Designing a minibinder for a toxin-activating lysine-acyltransferase

The target is a toxin-activating lysine-acyltransferase from Rhodobacterales.

Target sequence: MTSSDTPSQAQNPRFRAIRYATPEAALAQSVMLTLKAPAFANLRFGHWARILVGQVNRGQYLILLENDRPVGFGGWFLARERDAEAWLTEDRDIPVAPPEEADCAIVNAFLAPSREATQALRDAMLAEGRPYGTIYGKRVLADGRKRLVRLANSRRAR

Starting minibinder: MTKEEKLKFAQEALDKHDELSPEYMRKVVDTIAKDMPPEYKNLIEKIKKALDDDSPEAQEEANQLSAILQAIYYWNLLREDN

Folding the sequences together gives this model.
Amino acid sequence: MTSSDTPSQAQNPRFRAIRYATPEAALAQSVMLTLKAPAFANLRFGHWARILVGQVNRGQYLILLENDRPVGFGGWFLARERDAEAWLTEDRDIPVAPPEEADCAIVNAFLAPSREATQALRDAMLAEGRPYGTIYGKRVLADGRKRLVRLANSRRAR
Amino acid sequence: MTKEEKLKFAQEALDKHDELSPEYMRKVVDTIAKDMPPEYKNLIEKIKKALDDDSPEAQEEANQLSAILQAIYYWNLLREDN
């Protein structure tokens, strides 16, 4: 038997979703991850960089670690649902609402390198968003139109 | 520059990042450098050195590092106390 002499059940889980203590480090890491991600390759930097900056400033993001290495990033904003729908049709600035006014959360940055990483990041982000209402993602259709896509039902009764 | 002028500059630089010439990118970095704390000095010098190198690797490095610098600068402006 060539395994370790000590059980390793107490090791860190394969995936952890965290916020960094140092916001500047979170920005550097999230920018680097998104610059290398295929899903962001054709997006304008100014658009998604301002999204990342806003998410870090509000603390509404998670960096996904796999075996203690940063591999993914997810970010959201809180909104009133009516304003989120208008934002998609009118190409406005992101309609951030404070937690006490929000009735939904919108995931608007998501990258993960595998199906397993995707599930871990999704679960962590849904847990963050559930207290505020329905959790949406944004989908861009083949013709360029945008829609909100429900990712999880709300826990608004809380 | 006033804080409002700095914010406008930072937003415009971010919006134009994909279209920046090396000359414009150097101007953006020079402007940011005047207003950044000393711990960013090494990052700024690395960007400037990469901008002077015409290899594809150096051009990509300059693009990546300036993106990080611009994002940090913008974030600092949003949270700065006046």

All structures and binding effects described here are computed predictions, not measurements.

1. Does D18Q reduce the binder's affinity for the target? Prediction: No, it leaves it about as is. In a binder loop, Asp18 rests against the target's Arg44 and Phe45 and hydrogen-bonds to the Phe45 backbone. Gln18 keeps both Phe45 contacts but leaves Arg44, as does the binder's Glu19. A new hydrogen bond from binder Tyr40 to target Glu24 may compensate. The starting design remains the parent.

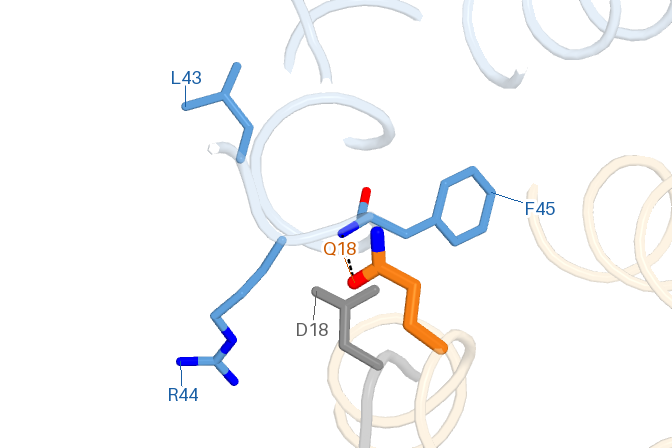
D18Q beside the target's Leu43, Arg44 and Phe45, with the old side chain gray, the new one orange and target residues blue. These views use one predicted model apiece and draw its polar contacts as dashes; a bond that most other predictions lack is treated as absent in the text.

2. Does L14P/D18I help or hurt? Prediction: It hurts. The parent's Leu14, in helix 1, lies against target Phe45 and shares a backbone hydrogen bond with Gly46. This candidate cannot be placed reliably on the target. Proline may distort the helix, and isoleucine's side chain cannot hydrogen-bond as that of Asp18 can, so either mutation could be responsible.

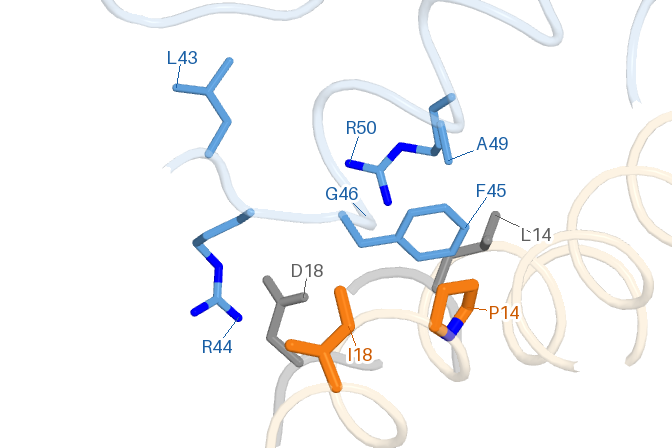
L14P/D18I overlaid on the parent's pose, near target Arg44, Phe45 and Gly46.

3. Is the interaction with the target likely to be reinforced by D15V/I72H? Prediction: No, it is likely undermined, and severely. The binder's Asp15 forms a salt bridge with target Arg50 and a backbone hydrogen bond to Arg44, while its Ile72, in helix 4, touches target Leu27. No dependable binding arrangement emerges for the candidate. It removes a complementary charge and puts a polar ring beside a leucine, and the two effects cannot be separated.

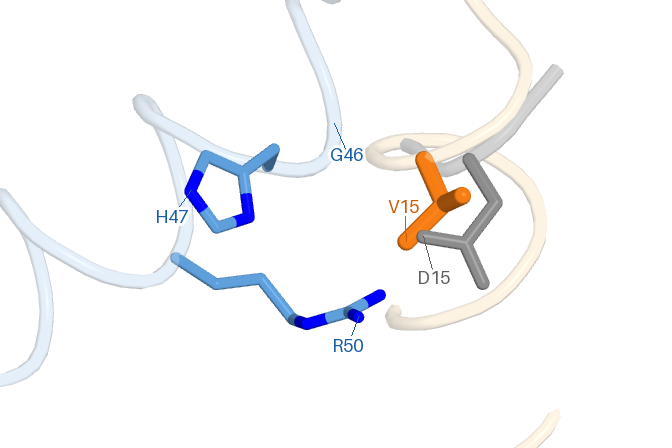
D15V overlaid on the parent's pose, near target Gly46, His47 and Arg50.

4. True or false: D15E strengthens binding to the target. Prediction: False; binding is essentially unchanged. The binder's Glu15 keeps the backbone hydrogen bond to target Arg44 but loses the salt bridge with Arg50, and binder Asp18 stops packing against Arg44 and Phase45's ring. That particular bridge therefore seems dispensable, at least while the side chain stays acidic. The parent stays.

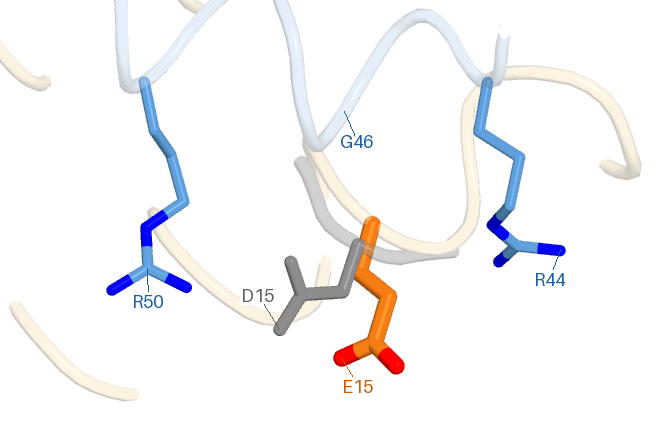
D15E with the target's Arg44, Gly46 and Arg50.

5. Does W75R reduce the binder's affinity for the target? Prediction: No, it raises it greatly. In binder helix 4, Trp75 lies against the target's Pro23, Glu24, Leu27, Val53 and Asn57. Arg75 keeps the nonpolar contacts and adds a salt bridge with Glu24 and a hydrogen bond to Asn57. Arginine probably suits this mixed surface because its long stem can pack while its charged tip reaches polar partners. Binder Ala71 also meets target Leu27, though Asp18 no longer packs against target Phe45. This candidate becomes the parent.

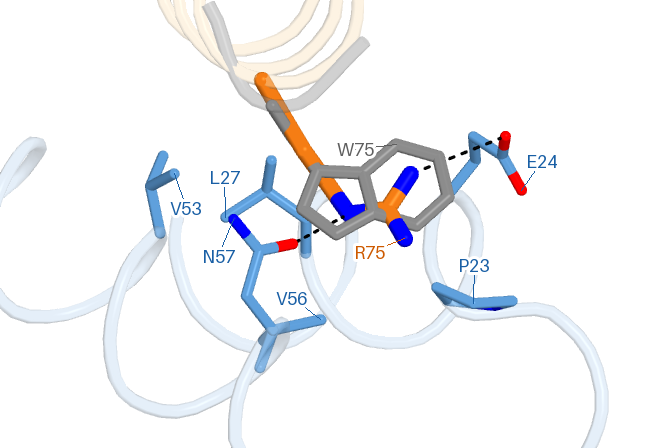
W75R among the target's Pro23, Glu24, Leu27, Val53 and Asn57.

6. Does D15K help or hurt? Prediction: It hurts badly. The binder's Lys15 retains the backbone hydrogen bond to target Arg44 and loses the salt bridge with Arg50. Glutamate loses the same bridge at little cost, so the likelier explanation is the reversed charge, which puts a positive side chain near two target arginines.

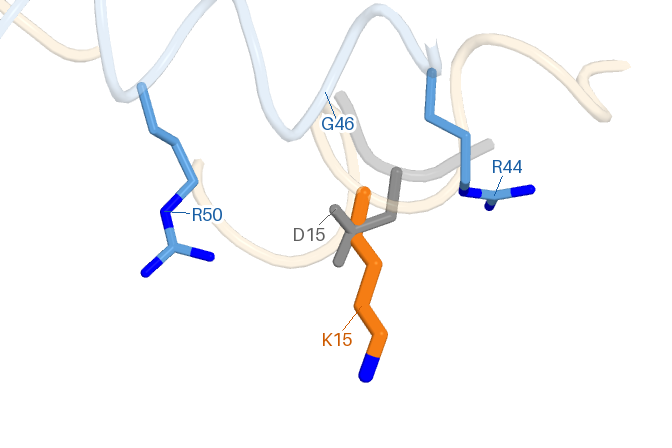
D15K with the target's Arg44, Gly46 and Arg50.

7. Is the interaction with the target likely to be reinforced by D18L/I68F? Prediction: No, it is likely much weakened. The parent's Asp18 hydrogen-bonds to the backbone of target Phe45, and its Ile68, in helix 4, nestles against target Ala28, Val31 and Met32. The candidate's position on the target is uncertain. Phenylalanine may be too large for that hydrophobic patch, though the loss of a polar side chain at binder position 18 could matter too.

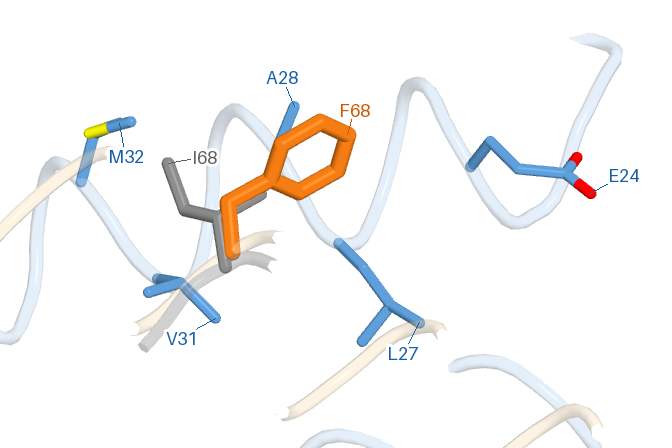
I68F near the target's Leu27, Ala28, Val31 and Met32.

8. True or false: D15R/I68M strengthens binding to the target. Prediction: False; binding gets much weaker. No trustworthy complex is found to compare with the parent's contacts. Arginine in place of binder Asp15 repeats the charge reversal near target Arg50, which might be enough on its own. Methionine is longer and more flexible than binder Ile68, but its own effect at the target's Ala28, Val31 and Met32 remains unknown.

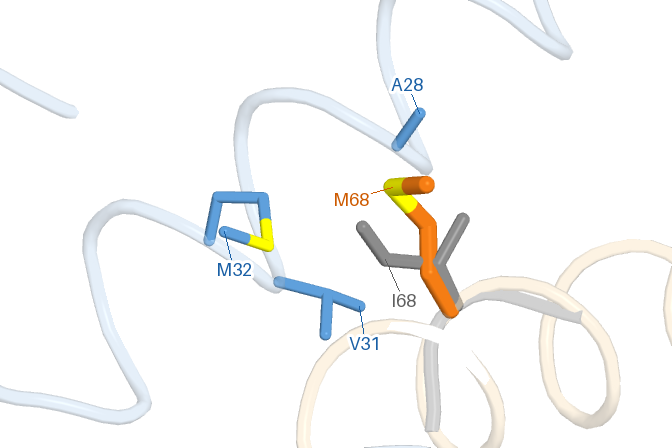
I68M against the target's Ala28, Val31 and Met32.

9. Does Q64Y reduce the binder's affinity for the target? Prediction: Yes, it reduces it sharply. Gln64, in binder helix 4, sits against target Met32 and Leu35. Tyr64 keeps Leu35 but trades Met32 for Lys36. The rigid ring may fit poorly where the slimmer glutamine lies, although this small shift in contacts does not fully explain so large a drop.

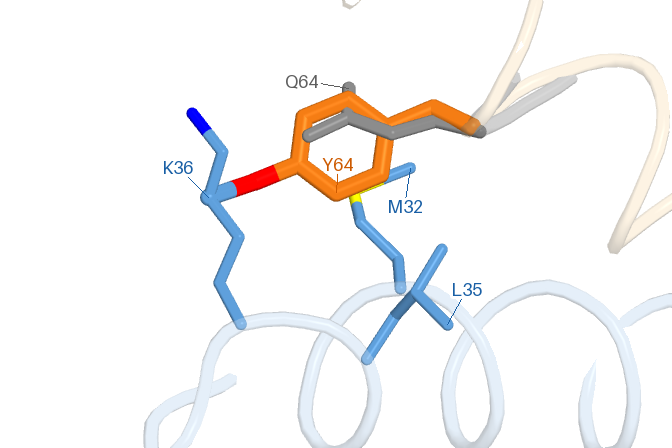
Q64Y beside the target's Met32, Leu35 and Lys36.

10. Does I72L/R75A help or hurt? Prediction: It hurts. The binder's Ile72 touches target Glu24 in this parent, and Leu72 reaches Leu27 as well. Ala75, however, keeps only target Val53 from arginine's broad footprint. Binder Arg79 takes over the salt bridge with target Glu24 and the hydrogen bond to Asn57, apparently without making up the deficit. Lost packing at binder position 75 is a plausible cause, but neither mutation is tested alone.

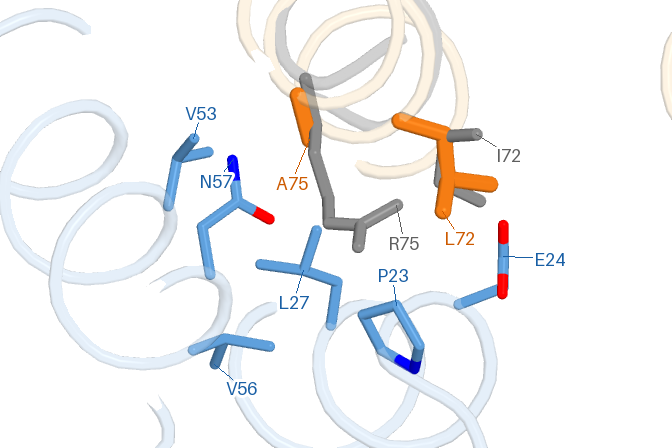
I72L/R75A near the target's Pro23, Glu24, Leu27, Val53 and Asn57.

11. Is the interaction with the target likely to be reinforced by A67W/Y74D? Prediction: No, it is likely heavily undermined. In the parent's helix 4, little Ala67 meets target Phe45, and Tyr74 lies along target Arg50 and Val53. The candidate finds no convincing placement. Tryptophan may crowd Phe45, while aspartate, though opposite in charge to Arg50, gives up tyrosine's broad packing surface. Either or both could contribute.

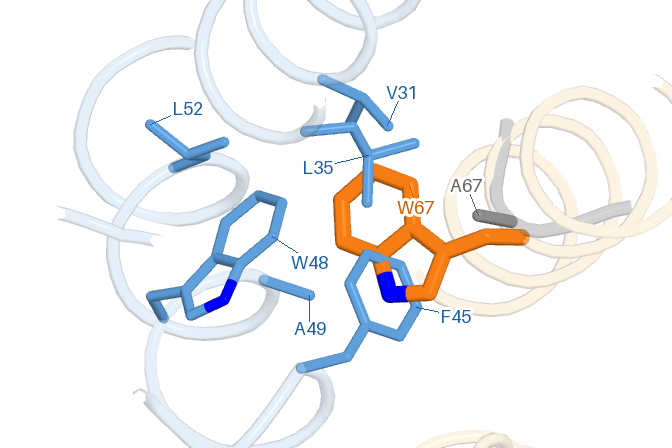
A67W overlaid on the parent's pose, near target Val31, Leu35, Phe45 and Ala49.

12. True or false: D15Y/I68Y strengthens binding to the target. Prediction: False; binding gets far weaker. How this candidate would sit on the target is unresolved. One tyrosine removes the binder's negative charge near target Arg50, and the other brings a bulky ring and a hydroxyl to the nonpolar patch around target Val31. Both are reasonable suspects. The W75R design remains the parent.

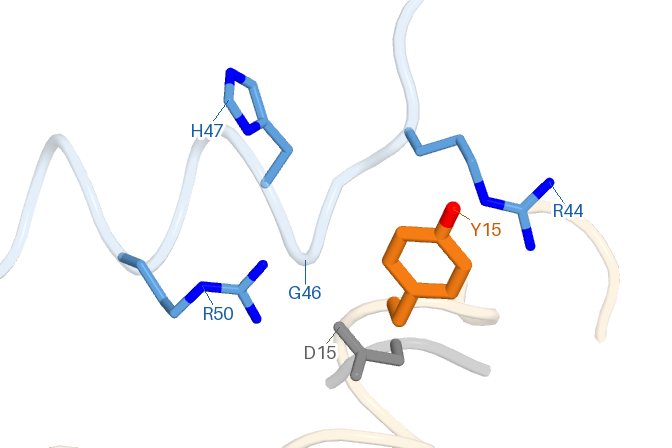
D15Y near the target's Arg44, Gly46, His47 and Arg50.

13. Does I68V/A71T reduce the binder's affinity for the target? Prediction: No, it raises it. Though smaller than isoleucine, binder Val68 still meets target Ala28, Val31 and Met32. One helical turn along, Thr71 keeps alanine's contact with target Leu27 and extends to Val31, while binder Ile72 regains Leu27. Trimming one side chain and enlarging its neighbor may let helix 4 fit more snugly, though the gain belongs to the pair. Both mutations join W75R in the new parent.

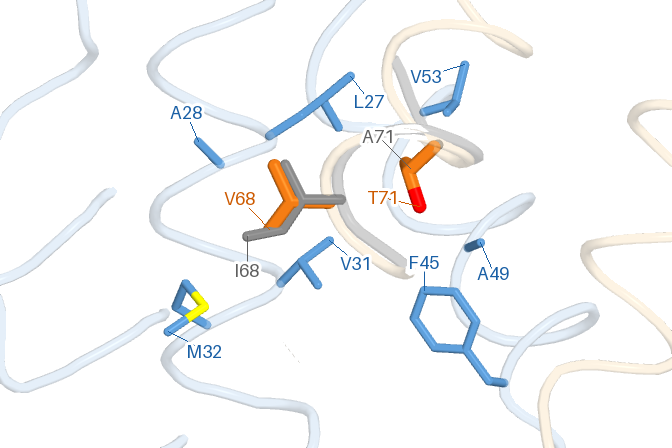
I68V/A71T against the target's Leu27, Ala28, Val31 and Met32.

14. Does D35S help or hurt? Prediction: Neither. Position 35 lies in binder helix 2, and neither aspartate nor serine there makes lasting contact with the target. That probably explains why removing the charge matters so little. The mutation is not carried forward.

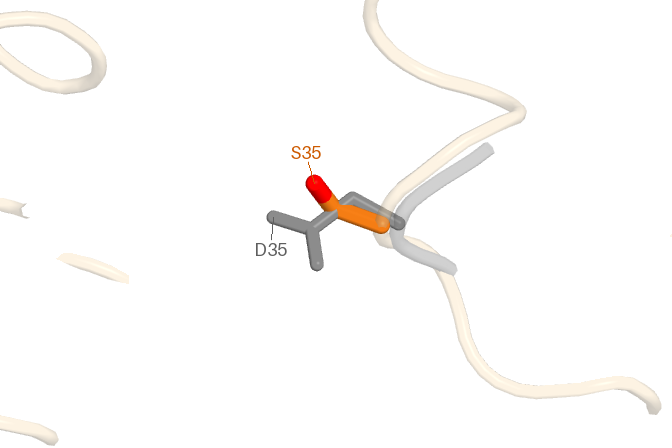
D35S, with no target residue close enough to be drawn.

15. Is the interaction with the target likely to be reinforced by R75K? Prediction: No, it is likely undermined. In this parent, Arg75 lies against target Pro23, Leu27 and Val53 and hydrogen-bonds to Asn57, with no salt bridge to Glu24. Lys75 keeps the packing and does pair with Glu24, but loses Asn57. Positive charge alone thus seems insufficient, and arginine's longer reach and broader hydrogen-bonding tip may be what suits the site.

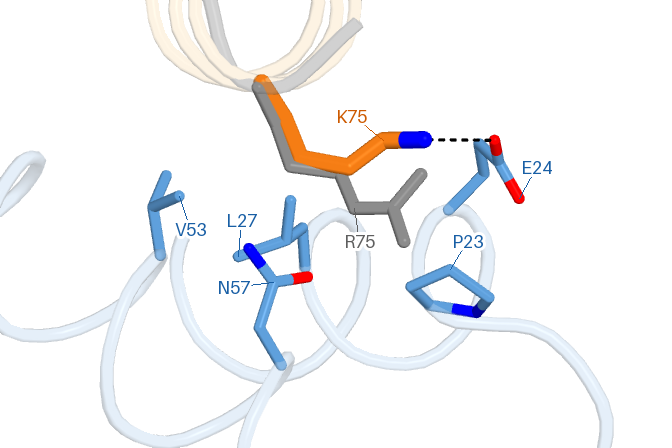
R75K among the target's Pro23, Glu24, Leu27, Val53 and Asn57.

16. True or false: H17I strengthens binding to the target. Prediction: False; binding is about the same. His17, in binder helix 1, rests on target Phe45, whereas Ile17 only grazes Phe45 and Leu35. Binder Leu14 loses its contacts with target Gly46 and Ala49, and Asp15 its bridge to Arg50. In exchange, Asp15 packs against target Arg44 and hydrogen-bonds to the Gly46 backbone, and binder Asp18 pairs with target Lys36. These changes appear to cancel, and the parent stays.

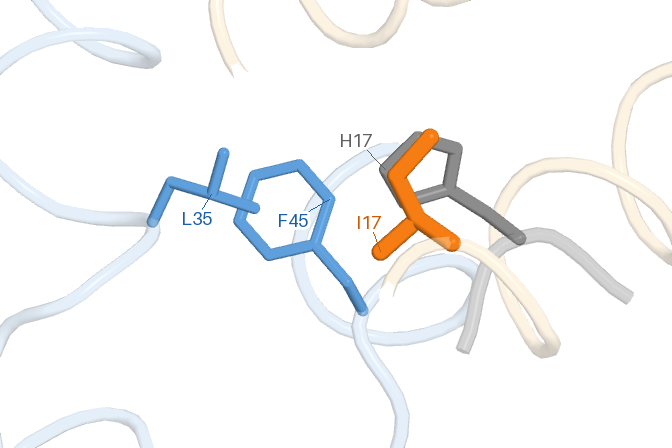
H17I beside the target's Leu35 and Phe45.

The best design overall is candidate 13, which carries I68V/A71T/W75R. It is predicted to bind far better than the starting design, through a confidently modelled interface.

Final sequence: MTKEEKLKFAQEALDKHDELSPEYMRKVVDTIAKDMPPEYKNLIEKIKKALDDDSPEAQEEANQLSAVLQTIYYRNLLREDN

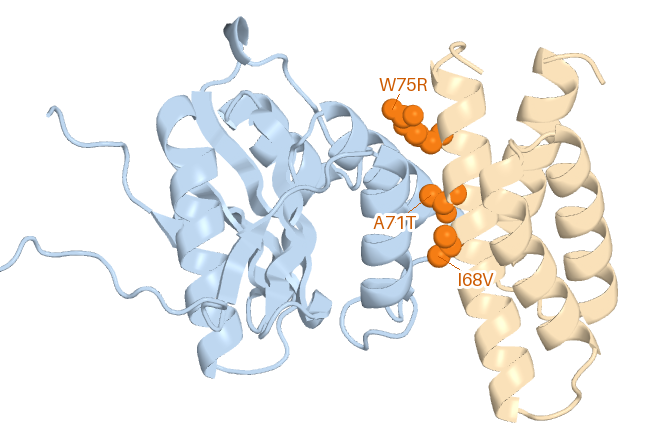
The whole final complex, with the target pale blue, the binder pale orange and side chains that differ from the start as orange spheres.

What does this target want from a binder? The predictions favor a closely fitting helix 4, with compact side chains at its center. Binder Ala67 meets target Phe45, while Val68, Thr71 and Ile72 cover the patch formed by target Leu27, Ala28, Val31 and Met32. On either side, binder Gln64 lies against target Met32 and Leu35, and Tyr74 against Arg50 and Val53. At binder position 75, the predictions prefer arginine to tryptophan or lysine, probably because it combines packing with a hydrogen bond to target Asn57.

Around the target's Arg44, Phe45 and Arg50, the favored design has Leu14 and His17 for packing and the acidic Asp15, Asp18 and Glu19 for salt bridges. Binder Glu60 adds another with target Lys36. Glutamate at binder position 15, glutamine at 18 and isoleucine at 17 each appear tolerated.

The predictions argue most directly against lysine at binder positions 15 and 75 and tyrosine at 64. They also suggest caution with proline at 14, hydrophobic residues at 15 or 18, larger side chains at 67 or 68, histidine at 72, aspartate at 74 and alanine at 75, although each of these appears only alongside a second mutation.